# Nanobody mutations at the interface with ubiquitin-related modifier 1

The target was a eukaryotic homolog of ubiquitin-related modifier 1, a small protein with a ubiquitin-like fold. The site was a face of its β-sheet, where hydrophobic side chains lay between charged residues and neighboring loops.

Target sequence: MSNHLNIIVEFKGGMELLFDNVTKKELSLPVNSGEDGSAPVEWTIKDLINHLKEKHLKERPELFVNDDSIRPGVLILVNDVDWEILGENEYKLADGDKVLFISTLHGG

The binder was a nanobody (VHH) of 116 residues, with this starting sequence: QLQLVESGGGLVQAGGSLRLSCTASGSYILMGWFRQGPGKEREFVAYINAKGGSAYYADSVKGRFTISRDNAKNTLYLQMNSLKSEDTAVYYCAAIPRYSDDDFVWGKGTRVTVSS

This is the structural model for those sequences.
Amino acid sequence: MSNHLNIIVEFKGGMELLFDNVTKKELSLPVNSGEDGSAPVEWTIKDLINHLKEKHLKERPELFVNDDSIRPGVLILVNDVDWEILGENEYKLADGDKVLFISTLHGG
Amino acid sequence: QLQLVESGGGLVQAGGSLRLSCTASGSYILMGWFRQGPGKEREFVAYINAKGGSAYYADSVKGRFTISRDNAKNTLYLQMNSLKSEDTAVYYCAAIPRYSDDDFVWGKGTRVTVSS
């Protein structure tokens, strides 16, 4: 049984500037939770966003998140499908998912 | 390498309409329009996702602009209605290529001038 989800995260449209110019990163997310008998740890897009904010974001957190939610103007595609069709924050990541974060800069 | 060719810009009176076109030479994940007005930074206008065809708009153009595509011609359109003087800008077609790690690829731009 795999103890990790292997996810590809990509940043485009200037988003990479917040992550030390990294445009593509492979993540190995832990999923084993058998220590307390609870269900296995699941990763949602919300959990991924918070993980990126806490572990990988290098600067200017206000350009990535608004509190605990993705900043308006950041577009998220999962396997080329808009996250809004997939349940947004509540989408449960699957092994091999490719998550693309795109900045759409606002005027001025 | 993905190439983008825009057309359709011109001079139009306020309240008028224009339709911009952009033809892509290859596959893309996302394709859209940005614009740069005089003395301003380049700003997002609209994009369309290649998969599913979802469209997104900047607040300043919602309800006035409509993005669409013709997959047979690999062409993106921007229908611009109820034009205002603040819509005056060079409009750039942009796309994220499907088979490359490259960021946005940009067209040369097409100028839109809205006269009062």
């Amino acid at each position: 049984m795999s103890n990790h989800l292997n996810i590809i995260v990509e940043f485009k449209g200037g988003m990479e500037l917040l992550f030390d110019n990294v445009t593509k990163k492979e993540l190995s997310l832990p999923v084993n939770s058998g220590e307390d008998g609870s269900a296995p740890v699941e990763w949602t897009i919300k959990d991924l966003i918070n993980h990126l904010k806490e572990k990988h974001l290098k600067e200017r957190p206000e350009l990535f998140v608004n509190d605990d939610s993705i900043r308006p103007g950041v577009l998220i595609l999962v396997n080329d499908v808009d996250w809004e069709i997939l349940g947004e924050n509540e989408y449960k990541l699957a092994d091999g998912d490719k998550v693309l974060f795109i900045s759409t800069l606002h005027g001025g | 390498q993905l190439q983008l060719v825009e057309s359709g810009g011109g001079l139009v009176q306020a309240g008028g309409s224009l339709r911009l076109s952009c033809t892509a030479s290859g596959s893309y994940i996302l394709m859209g329009w940005f614009r740069q007005g005089p003395g301003k930074e380049r700003e997002f206008v609209a994009y369309i996702n290649a998969k599913g065809g979802s469209a997104y708009y900047a607040d300043s153009v919602k309800g006035r602009f409509t993005i669409s595509r013709d997959n047979a011609k690999n062409t993106l359109y921007l229908q611009m209605n109820s034009l205002k003087s603040e819509d005056t800008a060079v409009y750039y077609c942009a796309a994220i290529p499907r088979y490359s790690d490259d960021d946005f690829v940009w067209g040369k731009g097409t100028r839109v001038t809205v006269s009062s």

All structures and outcomes came from computational prediction, and none was measured in an assay. Residues are numbered sequentially along each chain, without an antibody numbering scheme.

On the target, L75, L77 and I102 formed the hydrophobic part of the site. An acidic stretch containing D80, D82 and E84 bordered it near the binder's CDR2 loop, while K12 and G13 met CDR3. Each step made one mutation in the current lead, the best design up to that point.

## Contacts of CDR2 and CDR3

The first step, S54R, replaced a CDR2 serine that only grazed target D82 and I85. Predicted binding was essentially unchanged, and the starting design remained the current lead. The arginine lay against target E84 and formed a salt bridge with it, but the cost of ordering and desolvating a long side chain may have offset the gain.

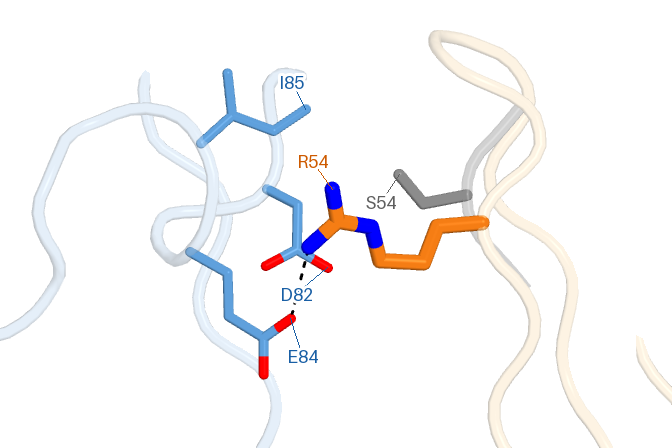
Binder S54R near target D82, E84 and I85, with the old side chain in gray, the new one in orange and target residues in blue. The close-ups each come from a single predicted structure, whose polar contacts are dashed; the text follows the consensus of the predictions, so the two can differ.

D102E lengthened a CDR3 aspartate whose backbone hydrogen-bonded to target K12. The calculation rated the two designs about equally, so the mutation was not kept. Glutamate preserved the bond, as expected for a main-chain contact, and binder R42 gained a contact with target G107.

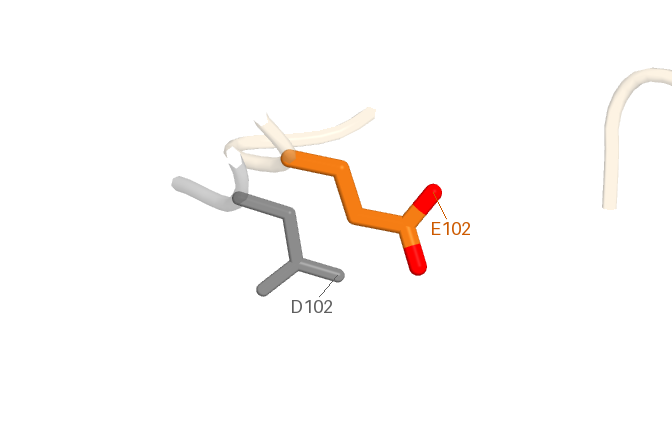
Binder D102E, with no target residue near enough to draw.

K51Y changed a CDR2 lysine that hydrogen-bonded to the backbone of target N79 and rested against D80 and V81. The variant was predicted to bind worse. It could not be placed reliably on the target, so its contacts were unknown. A flexible, positive side chain probably suited this acidic stretch better than a rigid ring.

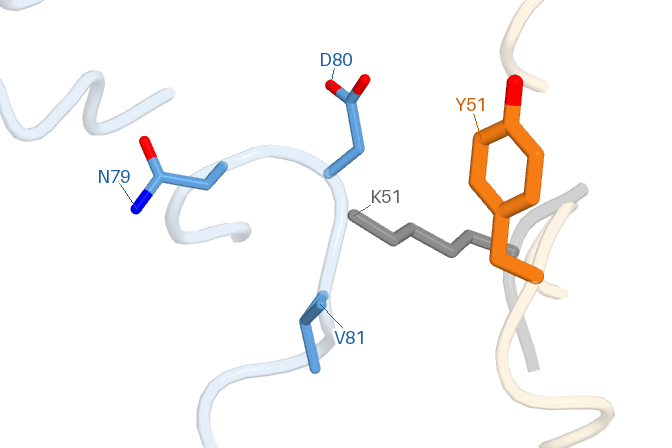
Binder K51Y overlaid on the earlier design's pose, with target N79, D80 and V81.

D103W replaced a CDR3 aspartate that touched target K12 and hydrogen-bonded to the backbone of G13, close to the like charge of E16. The mutation was predicted to impair binding, and no dependable pose emerged. Losing the hydrogen bond or adding bulk may have outweighed any relief from charge repulsion.

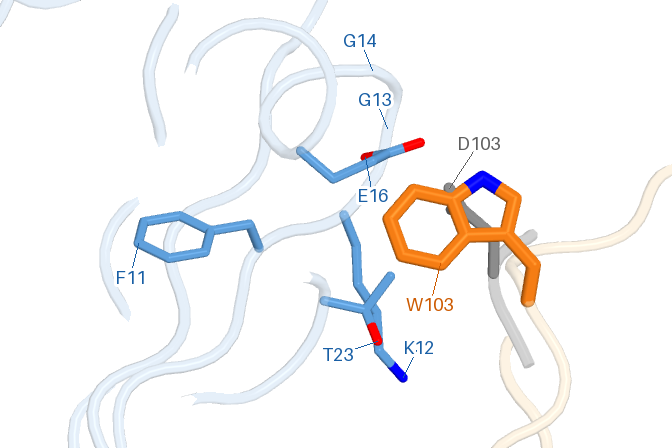
Binder D103W laid onto the earlier design's pose, near target K12, G13, G14 and E16.

## CDR1 and CDR3 along the target's sheet

L30V shortened a CDR1 leucine that made only marginal contact with target L75 and I102. The modelled interface was of about the same quality, and the current lead stood. Valine still brushed I102, while binder N49 lost its hydrogen bond to the backbone of target D80. A slightly smaller hydrophobic residue appeared sufficient.

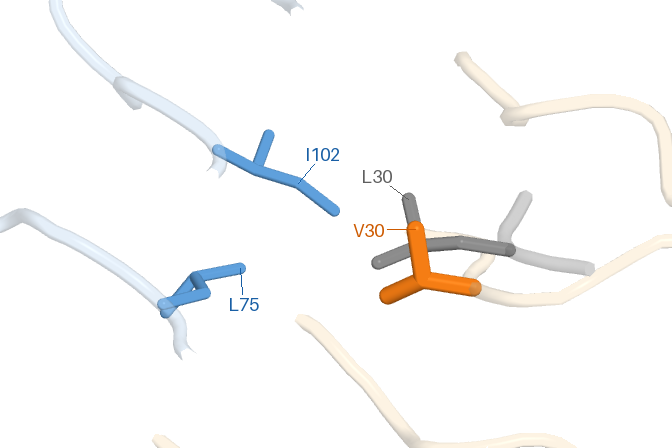
Binder L30V beside target L75 and I102.

I29R put a positive charge in place of the CDR1 isoleucine that lay against target D80. The calculation disfavored it and left the binder's position uncertain. Although D80 offered an opposite charge, arginine may have been too long or too polar for a spot next to the hydrophobic face.

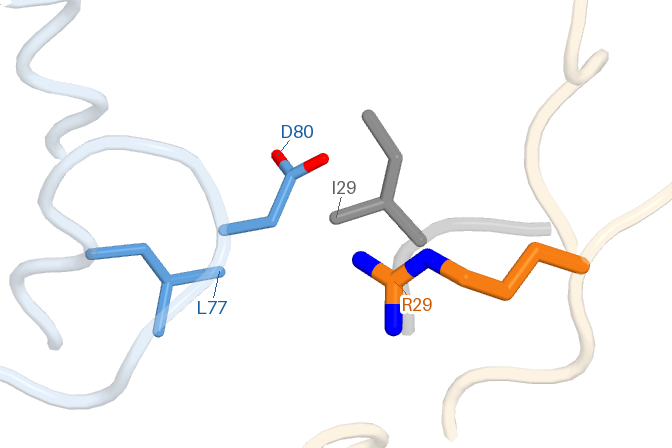
Binder I29R superimposed on the earlier design's pose, with target L77 and D80.

D103Y returned to the binder aspartate that contacted target K12 and the G13 backbone. This variant was inferior by the score and had no reliable pose. Together with the tryptophan result, this suggested that the target's glycine-containing loop accommodated a small hydrogen-bond acceptor more readily than an aromatic ring.

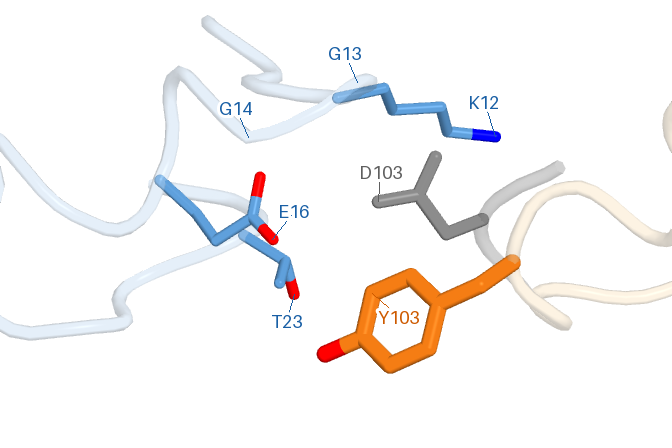
Binder D103Y overlaid on the earlier design's pose, near target K12, G13, G14 and E16.

I29L exchanged the isoleucine touching target D80 for its isomer. Predicted binding hardly moved, and isoleucine was retained. Leucine reached target L77 as well as D80, and binder L30 settled against L75. Binder N49 shifted its hydrogen bond from target D80 to D82, while binder K51 and Y56 lost their packing against D80 and D82, respectively. These gains and losses may have cancelled.

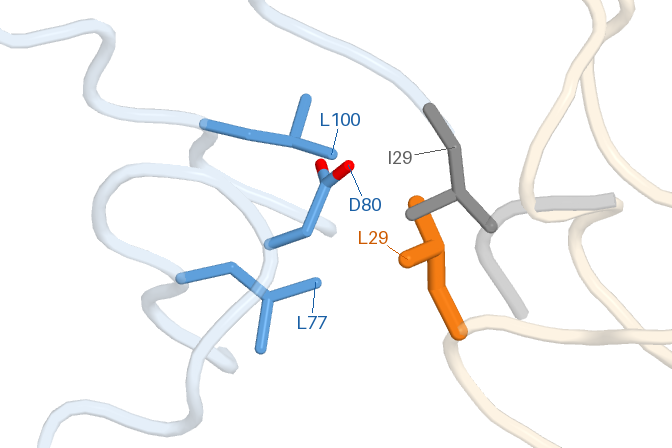
Binder I29L with target L77, D80 and L100.

L30Q introduced a polar amide where leucine had lightly touched target L75 and I102. It was predicted to impair binding. The resulting pose was too uncertain to interpret, but an amide would plausibly find few hydrogen-bond partners in these nonpolar surroundings.

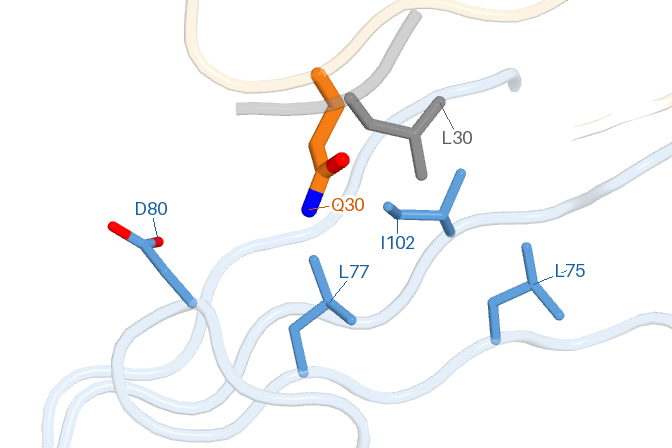
Binder L30Q laid onto the earlier design's pose, with target L75, L77, D80 and I102.

L30A cut the same leucine, at the fringe of target L75 and I102, back to a methyl group. The variant was predicted to bind worse and lacked a trustworthy pose. Since valine was tolerated and glutamine was not, the position seemed to need some hydrophobic bulk, perhaps to support the binder's own loop.

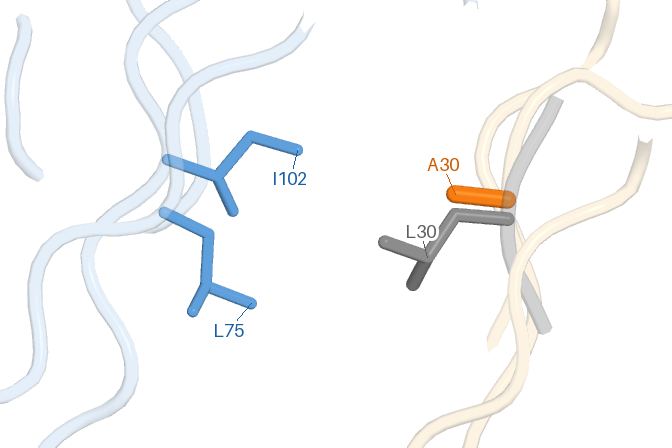
Binder L30A superimposed on the earlier design's pose, with target L75 and I102.

## CDR3 beside target K12 and D80

D102N removed the charge from the binder residue whose backbone bonded to target K12. The mutation was disfavored by the calculation, which produced no well-defined complex. The original contact involved only the binder's main chain and did not explain this result.

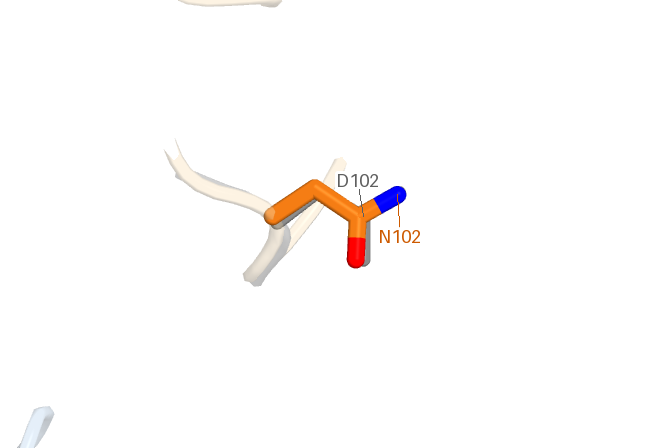
Binder D102N, with no target residue within drawing range.

R98Q replaced a CDR3 arginine that formed a salt bridge with target D80. The variant was predicted to bind far better and became the current lead. Glutamine scarcely reached D80, while binder N49 gained a hydrogen bond to the backbone of target D82. The shorter side chain may have let CDR2 seat more favorably, which would have been worth more than the salt bridge.

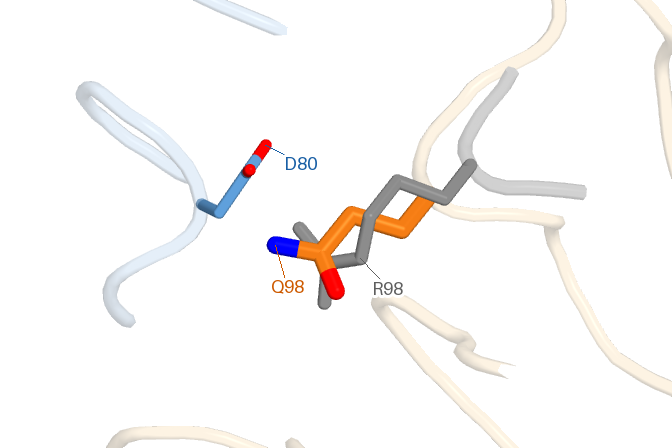
Binder R98Q beside target D80.

D102Q, made with R98Q in place, again altered the aspartate whose main chain bonded to target K12. It was about neutral by the score and was not carried forward. The backbone bond persisted, and binder N49 gained packing against target D82. A negative charge thus appeared dispensable at position 102, at least in this background, and the asparagine result remained unexplained.

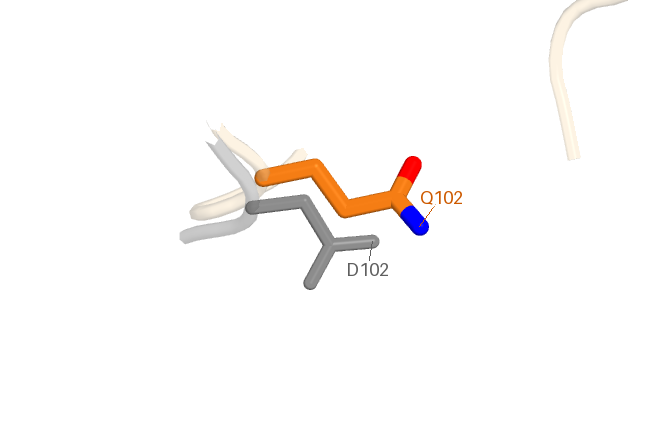
Binder D102Q, with no target residue close enough to show.

## CDR2 around target D82

N49I replaced the asparagine that hydrogen-bonded to the backbones of target D80 and D82. The modelled interface improved, making N49I/R98Q the current lead. Isoleucine packed against target L75, L77 and D82. Elsewhere, binder Y56 gained a hydrogen bond to target E84, binder R42 met target G107, and binder S54 lost its packing against D82. Covering the two leucines probably more than repaid the lost backbone bonds.

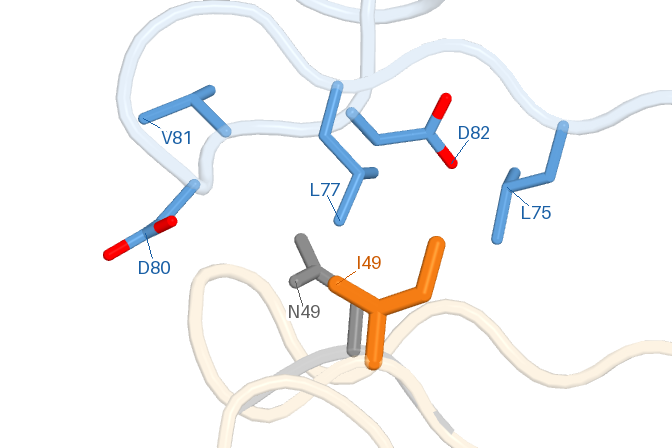
Binder N49I among target L75, L77, D80, V81 and D82.

S54G removed a serine side chain that, in the current lead, hydrogen-bonded to target D82. The calculation favored the mutation, and it was kept. Glycine had no consistent contact with the target, but the backbone of binder K51 now bonded to that of target D82. Binder I49 lost its contact with target L75, as did binder R42 with target G107. Glycine's flexibility, which neither serine nor arginine offered, may have allowed the two main chains to pair.

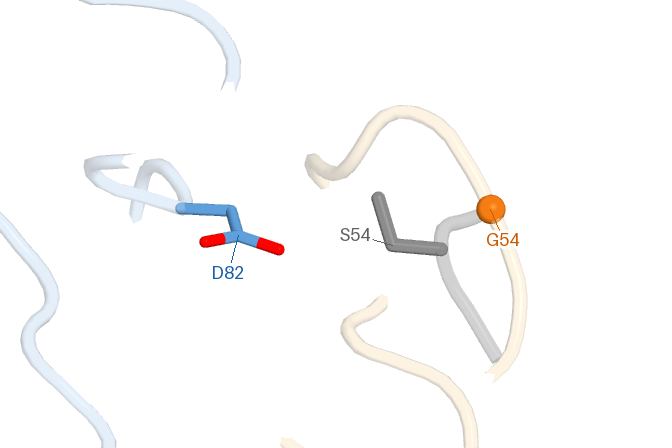
Binder S54G beside target D82.

I49N restored asparagine in place of the isoleucine lying against target L77 and D82. The modelled interface deteriorated sharply, and isoleucine was retained. Asparagine only skimmed target L77, D80 and D82. The main-chain bond between binder K51 and target D82 disappeared, along with a salt bridge between binder D101 and target K24. Hydrophobic packing at position 49 therefore seemed to steady the wider interface.

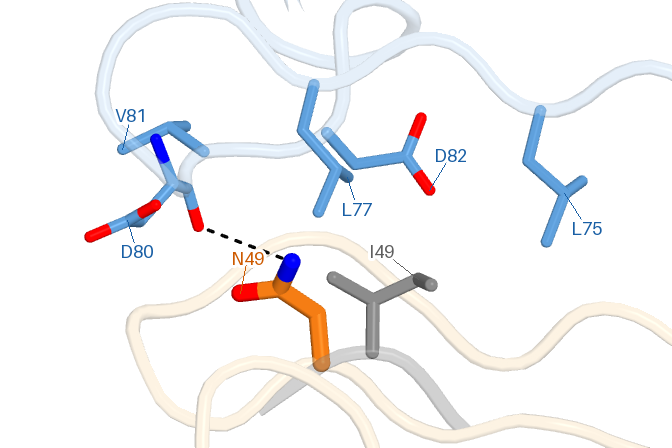
Binder I49N among target L75, L77, D80, V81 and D82.

## The interface as a whole

The best design was N49I/S54G/R98Q. It was predicted to bind far better than the starting design, although confidence in its modelled interface was moderate.

Final sequence: QLQLVESGGGLVQAGGSLRLSCTASGSYILMGWFRQGPGKEREFVAYIIAKGGGAYYADSVKGRFTISRDNAKNTLYLQMNSLKSEDTAVYYCAAIPQYSDDDFVWGKGTRVTVSS

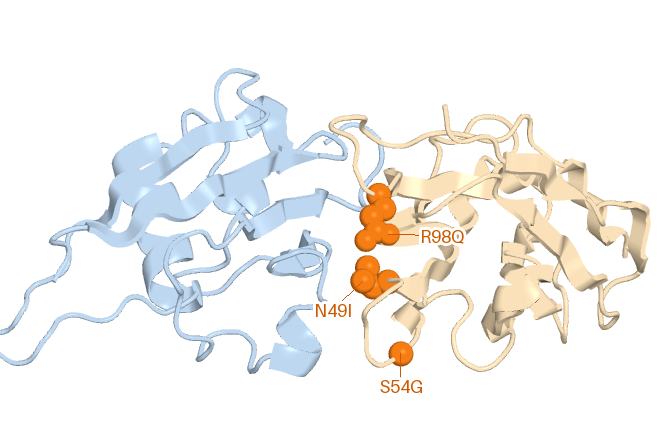
The final complex, with the target in pale blue, the binder in pale orange and side chains that differ from the start as orange spheres.

The predictions favored a binder that covered the target's sheet with nonpolar and aromatic side chains. Binder Y47 lay on target L75 and T104, binder I49 on L77, and binder I96 and F104 on I102. In CDR1, the calculation preferred medium-sized aliphatic residues: isoleucine or leucine at 29, and leucine or valine at 30.

Along the target's acidic stretch, the favored binder had K51 pairing with the D82 backbone, Y56 hydrogen-bonding to D82 and E84, glycine at 54 and glutamine at 98. Near target K12 and G13, it kept a small hydrogen-bond acceptor, D103, and a backbone bond from position 102, where aspartate, glutamate and glutamine were all tolerated.

In the binder, the predictions argued against tyrosine at 51, large aromatic rings at 103, alanine or glutamine at 30, and asparagine at 49 or 102. They also gave no support to matching the target's acids with arginine, which made little difference at 54, was disfavored at 29 and was far inferior to glutamine at 98.